The target is a probable molybdenum-pterin-binding protein.

Target sequence: MKISARNQLKGKVVSIENGSVNAIVHIDIGGGNVLSSTVSLAAVKELNLEVGKEAYAIIKATSVMVGVE

Starting minibinder sequence: SLIINIEVGDAFVPAGVSPKTRKKIYKKAEAKMQEFEDKLNADPDFVATLEVDKDGEPGLNIVSKNQAKGEAAQREIVAEINKIVAAEIALANS

Backbone model:
Amino acid sequence: MKISARNQLKGKVVSIENGSVNAIVHIDIGGGNVLSSTVSLAAVKELNLEVGKEAYAIIKATSVMVGVE
Amino acid sequence: SLIINIEVGDAFVPAGVSPKTRKKIYKKAEAKMQEFEDKLNADPDFVATLEVDKDGEPGLNIVSKNQAKGEAAQREIVAEINKIVAAEIALANS
């Protein structure tokens, strides 16, 4: 069994901006928050990403910081 | 909020790039991302954090209060990282 310290945030793809090398994908995760990821063009094809598709934002646990006002 | 995660990995570095060239790309990308982290954190609309994982892969995490500014910042950062990758691959092939 492999264990990875990652956070998984369920959401919906709301935009895909394809560039020449990679794509910028926006995922609406609710609560007025949109996550933006840069992925390979191959990943867009392999995952069949399209606007409206349910998707998960997967973030390394060590990349999640805590801030307060 | 717009939450932006840019990690210099397979989205930027093509398969087949040698480990030596990949390490050079990571170091130059990290330096460029440090410049962006400083610039963005000077702007109250942004909170930016540079991370480097155990393999040396740099990543920039950004929270933007302004969607248009955040999108523009991401496009600029992605363009600059892509330039670094292209330049290092060209040098490796020369």

All structures and outcomes here are computed rather than measured, and each effect comes from comparing predicted interfaces.

## Trial 1: Ser1

With tyrosine in place of the binder's Ser1, the predicted interaction is essentially undisturbed. Ser1 begins the binder's first strand and forms backbone hydrogen bonds with the target's Gly32 and Val34. Tyrosine keeps these and adds a hydrogen bond to the target's Glu69, while the binder's Glu7 gains a salt bridge with the target's Lys60. The additions bring no clear advantage, so the starting design remains the incumbent, the best design so far.

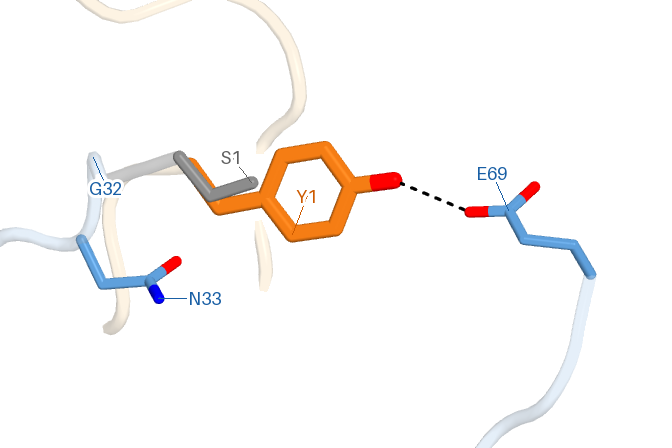
Tyrosine (orange) in place of the binder's Ser1 (gray), with the target's Gly32, Asn33 and Glu69 in blue. These views use one predicted model apiece and draw its polar contacts as dashes; a bond that most other predictions lack is treated as absent in the text.

## Trial 2: Ala11

Note on arginine in place of the binder's Ala11: predicted binding goes down. This loop alanine rests against the target's Val39, and its backbone hydrogen-bonds to the target's Asn22. The arginine variant cannot be placed reliably on the target. A long, charged side chain may not fit where a methyl group sits, and Ala11 stays.

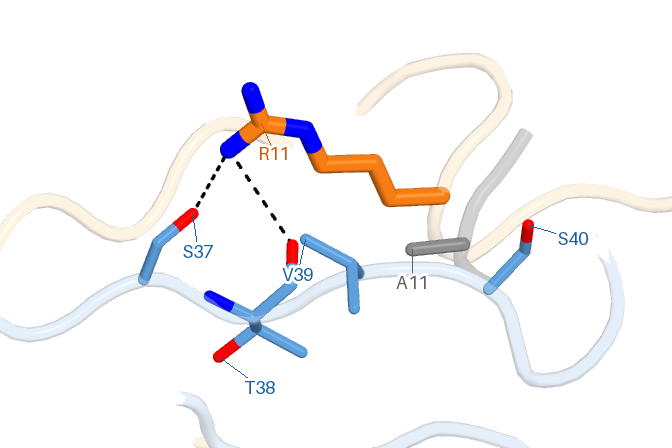
Arginine in place of Ala11, beside the target's Ser37, Thr38, Val39 and Ser40.

## Trial 3: Ala11

Our calculations indicate that leucine in place of the binder's Ala11 disfavors complex formation with the target. Leucine's nonpolar character should suit the target's Val39, yet again no trustworthy arrangement emerges. Since charged and nonpolar replacements both do worse, size is the likelier problem. The incumbent is unchanged.

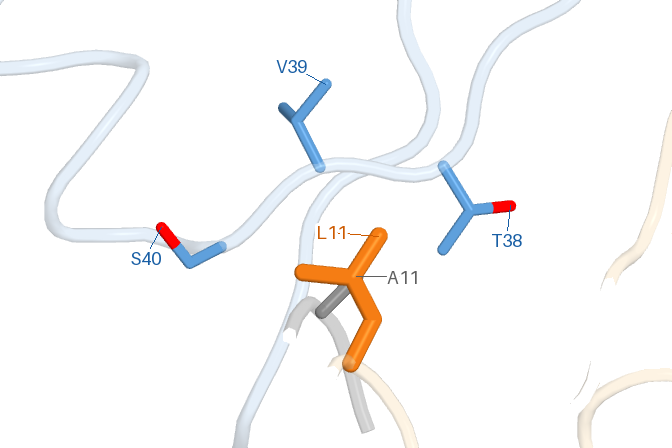
Leucine in place of Ala11, beside the target's Thr38, Val39 and Ser40.

## Trial 4: Ala11, Glu51 and Glu71

Due to glycine in place of Ala11, tyrosine in place of Glu51 and leucine in place of Glu71 in the binder, the modelled interaction is undermined. In the incumbent, Glu51 on the second strand only grazes the target's Thr62 and Ser63, and Glu71 on the second helix lies against the target's His26. Glycine removes the methyl group at position 11 and may loosen the loop. However, the variant's placement is uncertain, and no single replacement can be blamed. None is kept.

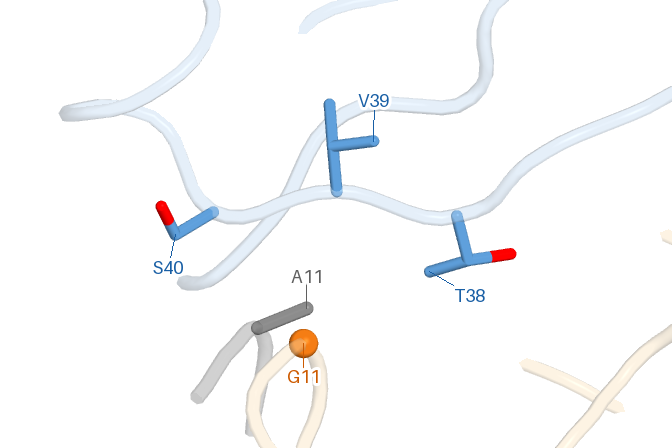
Glycine in place of Ala11, beside the target's Thr38, Val39 and Ser40.

## Trial 5: Gln74

Note on tyrosine in place of the binder's Gln74: expected binding goes down. From the second helix, glutamine leans on the target's Ile24 and hydrogen-bonds to its Ser36 and Thr38. Tyrosine leaves no dependable model of the complex. A rigid ring plausibly cannot match the fit of a slim, flexible side chain with a polar tip, and Gln74 stays.

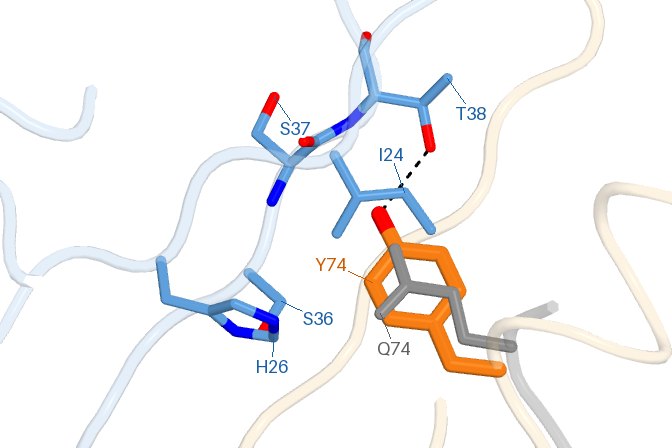
Tyrosine in place of Gln74, near the target's Ile24, His26, Ser36 and Thr38.

## Trial 6: Ile6

Our calculations indicate that tyrosine in place of the binder's Ile6 disfavors association with the target. This first-strand isoleucine only brushes the target's Thr38, and the variant has no well-defined position on the target. So faint a contact does not explain the loss, although the larger ring might disturb the binder's own packing. The incumbent stands.

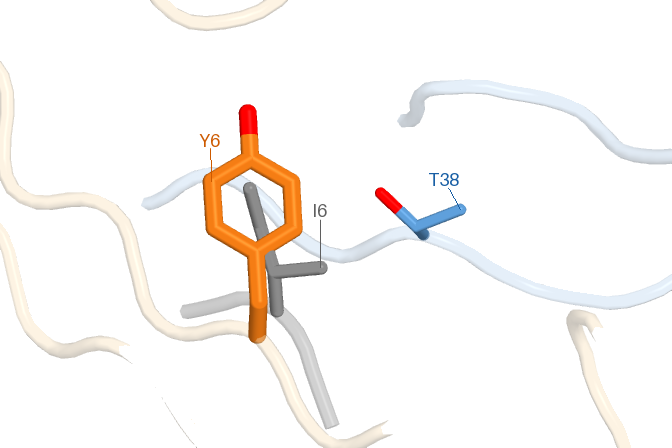
Tyrosine in place of Ile6, near the target's Thr38.

## Trial 7: Ala15

With proline in place of the binder's Ala15, the computed interaction is about the same. Neither residue makes lasting contact with the target from this loop position. Proline restricts the backbone, which the loop appears to tolerate without benefiting, so the replacement is not adopted.

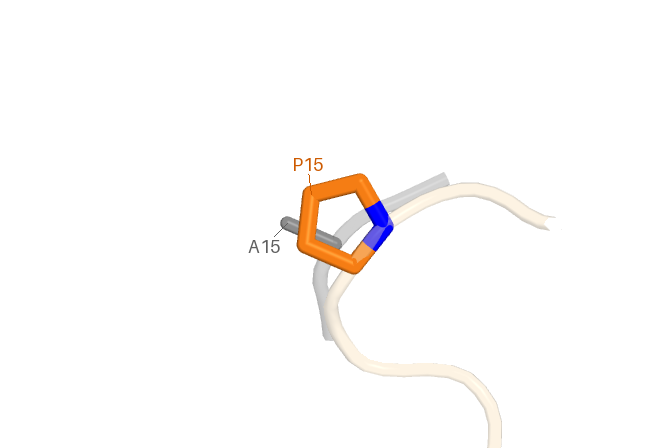
Proline in place of Ala15, with no target residue near enough to be drawn.

## Trial 8: Asn5

Note on phenylalanine in place of the binder's Asn5: predicted binding goes up. Asparagine contributes backbone hydrogen bonding between the first strand and the target's Ser36. Phenylalanine preserves this and lays its ring against the target's Ile59 and Ser63, and the binder's Glu7 gains a salt bridge with the target's Lys60.

That bridge also appeared in trial 1 without a clear benefit, so covering the nonpolar Ile59 is the more likely source of the gain. The Phe5 design becomes the incumbent.

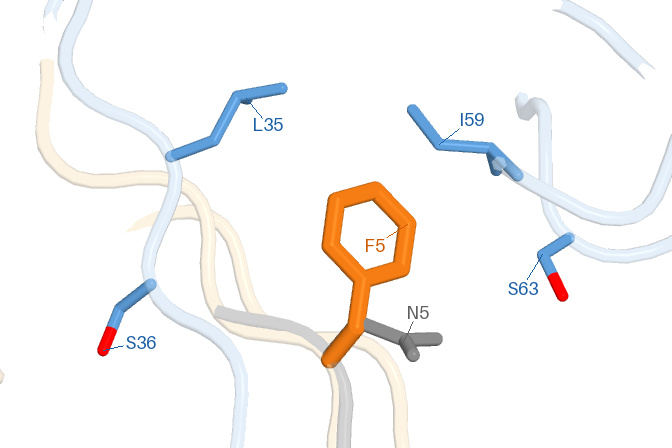
Phenylalanine in place of Asn5, among the target's Leu35, Ser36, Ile59 and Ser63.

## Trial 9: Ser1

Our calculations indicate that glutamine in place of the binder's Ser1 is roughly neutral toward complex formation. The backbone hydrogen bonds to the target's Gly32 and Val34 persist, and the side chain adds no contact. Together with the tyrosine result, this suggests that the position works mainly through its backbone. Ser1 stays.

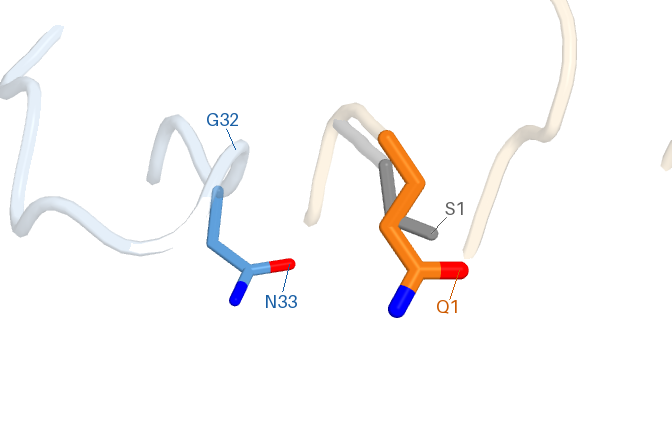
Glutamine in place of Ser1, beside the target's Gly32 and Asn33.

## Trial 10: Ile3, Glu51 and Arg75

Due to leucine in place of Ile3, tyrosine in place of Glu51 and asparagine in place of Arg75 in the binder, the predicted interaction is undermined. Leucine keeps the strand pairing and the contact with the target's Leu35, but loses the target's Asn33. In this incumbent Glu51 hydrogen-bonds to the target's Thr62 and Ser63, whereas tyrosine bonds only to Ser63. On the second helix, the short, neutral asparagine gives up arginine's salt bridge with the target's Glu17.

Elsewhere, the binder's Phe5 trades the target's Ser63 for Leu35, and the binder's Glu57 loses a salt bridge with the target's Lys60. The lost charge pairs are plausible costs, but the replacements cannot be judged separately. All are discarded.

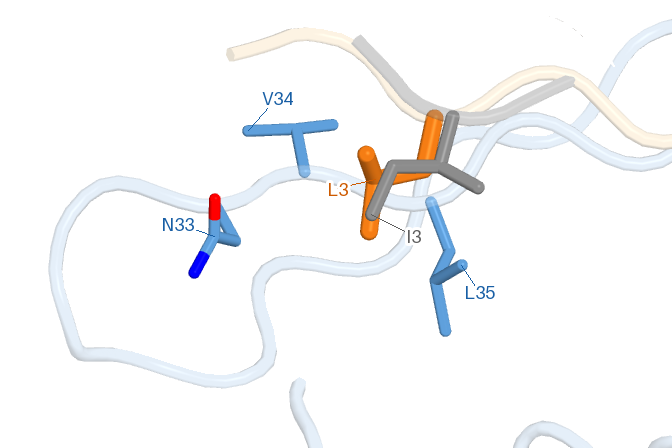
Leucine in place of Ile3, beside the target's Asn33, Val34 and Leu35.

## Trial 11: Gln74

Note on glutamate in place of the binder's Gln74: modelled binding goes up. Glutamate has nearly the same shape and retains the contact with the target's Ile24 and the hydrogen bond to its Ser36. Its other partner switches from the target's Thr38 to His26, whose ring can donate a hydrogen bond to a carboxylate.

The binder's Leu2, Ile4 and Val78 also gain contact with the target's His26, Ser36 and Ile24, respectively. These gains apparently outweigh the loss of some contact with the target's Lys60. The design with Phe5 and Glu74 is the new incumbent.

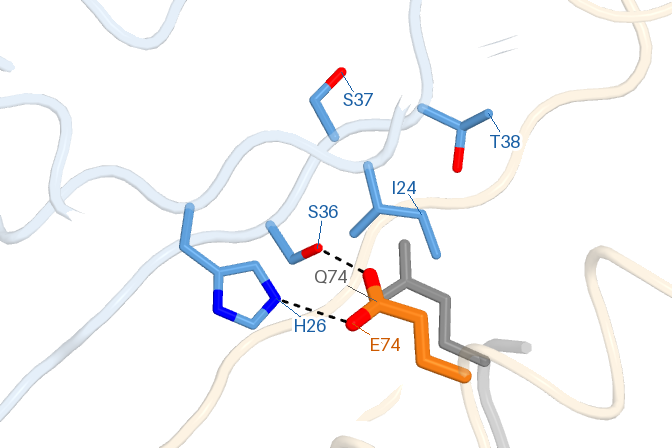
Glutamate in place of Gln74, near the target's Ile24, His26, Ser36 and Thr38.

## Trial 12: Leu2

Our calculations indicate that asparagine in place of the binder's Leu2 disfavors formation of the complex. Leucine, on the first strand, covers the target's His26 and Val34, while the polar asparagine scarcely reaches Val34. The binder also loses the backbone bond from Ser1 to the target's Val34 and the bond from Glu74 to the target's His26, and its Glu71 comes close to the target's like-charged Glu17. Leucine seems to steady its neighborhood, and it is retained.

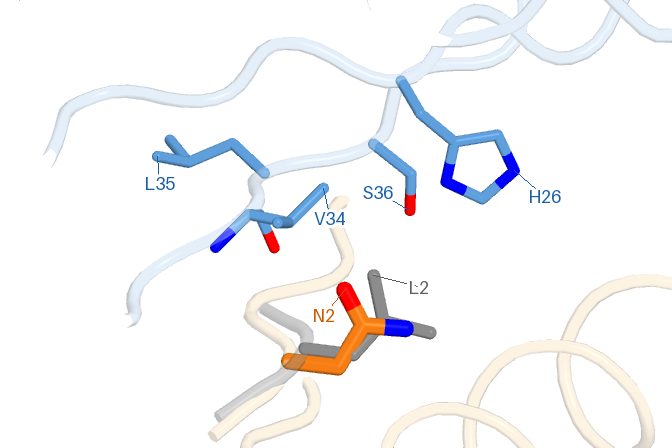
Asparagine in place of Leu2, near the target's His26, Val34, Leu35 and Ser36.

## Trial 13: Ala11

Due to isoleucine in place of the binder's Ala11, the predicted interaction is severely undermined. In this incumbent, alanine nestles against the target's Thr38 and Val39 while its backbone bonds to the target's Asn22. Isoleucine, which branches right next to the backbone, yields no credible placement. As with arginine and leucine, too little room is the likely reason. Ala11 stays.

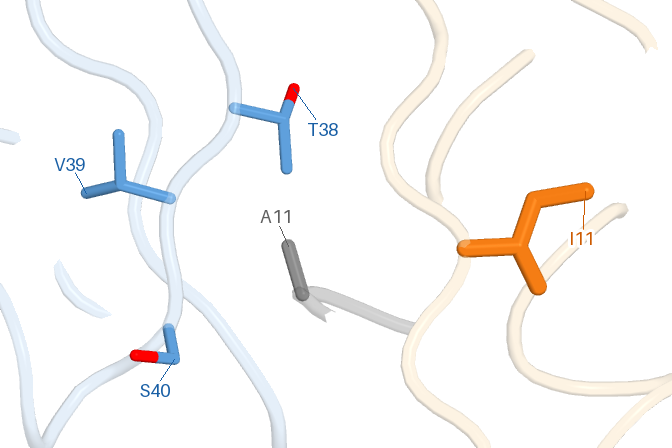
Isoleucine in place of Ala11, overlaid on the earlier design's pose beside the target's Thr38, Val39 and Ser40.

## Trial 14: Glu74

Note on arginine in place of the binder's Glu74: expected binding goes down sharply. Glutamate fits against the target's Ile24 and bonds to its His26 and Ser36, but with arginine the complex cannot be modelled with confidence. Arginine is longer, positively charged and a hydrogen-bond donor, so both size and chemistry may be at fault. The incumbent keeps Glu74.

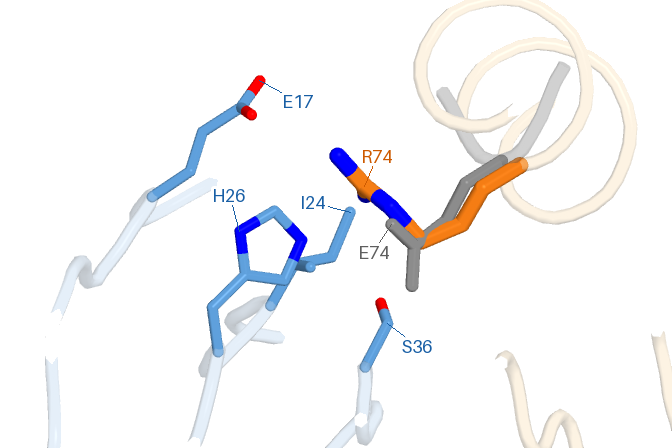
Arginine in place of Glu74, near the target's Glu17, Ile24, His26 and Ser36.

## Trial 15: Glu7, Glu51 and Glu74

Our calculations indicate that glutamine in place of Glu7, glutamine in place of Glu51 and lysine in place of Glu74 together disfavor the binder's association with the target. Neutral Gln7 cannot keep the salt bridge with the target's Lys60. Gln51 gains a hydrogen bond to the backbone of the target's Thr62, where glutamate made only light contact. Lys74 still touches the target's Ile24 and bonds to its Ser36 and Thr38, but not to His26.

The result agrees with a preference for glutamate at position 74, although it does not isolate that effect. The incumbent is unchanged.

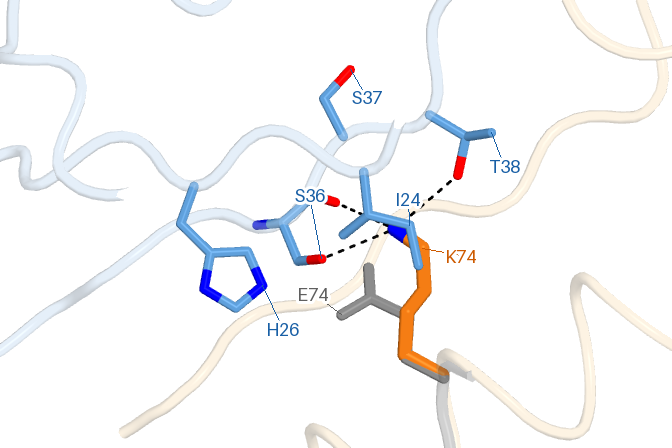
Lysine in place of Glu74, near the target's Ile24, His26, Ser36 and Thr38.

## Trial 16: Thr49, Asp53 and Val78

Due to serine in place of Thr49, phenylalanine in place of Asp53 and isoleucine in place of Val78 in the binder, the predicted interaction is greatly reinforced. On the second strand, serine maintains threonine's contact with the target's Met65. Phe53 trades a salt bridge with the target's Lys60 for packing against that residue, whose long hydrocarbon stem can suit a ring. On the second helix, the larger Ile78 keeps the target's Ile24 and also reaches its Thr38.

The binder's Glu51 gains a hydrogen bond to the target's Thr62, and its Asn61 settles against the target's Ser63. Fuller packing may explain the gain, but the credit belongs to the set, which is carried forward whole.

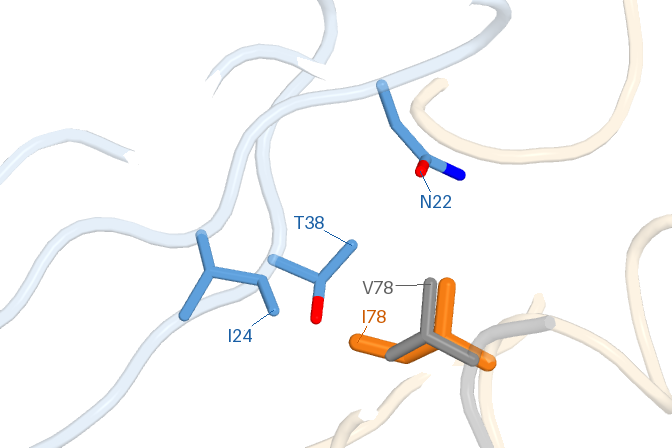
Isoleucine in place of Val78, near the target's Asn22, Ile24 and Thr38.

## What the predictions favor

The best design overall carries Phe5, Ser49, Phe53, Glu74 and Ile78. Its interface is modelled with confidence, and it is predicted to bind far better than the starting design.

Final sequence: SLIIFIEVGDAFVPAGVSPKTRKKIYKKAEAKMQEFEDKLNADPDFVASLEVFKDGEPGLNIVSKNQAKGEAAEREIIAEINKIVAAEIALANS

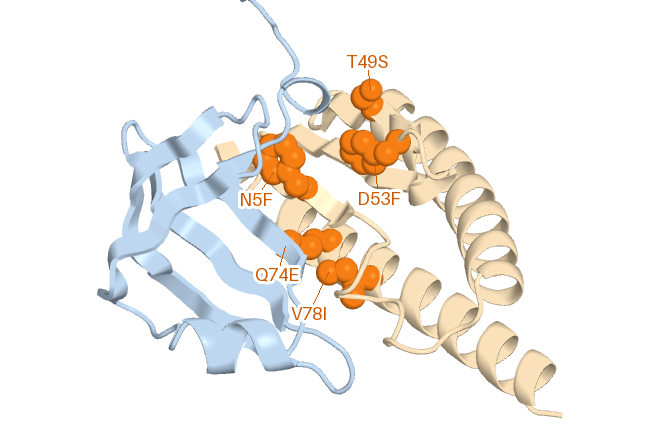
The final complex, with the target in pale blue, the binder in pale orange and the side chains that differ from the start as orange spheres.

The predictions favor a binder strand whose positions 1, 3 and 5 pair through the backbone with the target's Gly32, Val34 and Ser36. The side chain at position 1 seems to matter little. Position 2 prefers nonpolar leucine over the target's His26 and Val34, and position 5 an aromatic ring against the target's Ile59.

On the binder's second helix, glutamate is favored at position 74, where it bonds to the target's His26 and Ser36. The best model also pairs the binder's Arg75 with the target's Glu17, and the binder's Glu7 with the target's Lys60, though neither pair is tested alone. The binder's Ser49, Phe53 and Ile78, which meet the target's Met65, Lys60 and Ile24, are supported only as a group.

In the binder's loop, the predictions favor alanine at position 11, close against the target's Thr38 and Val39. They argue against larger side chains there, asparagine at position 2, tyrosine at position 6, and bulky or positively charged residues at position 74.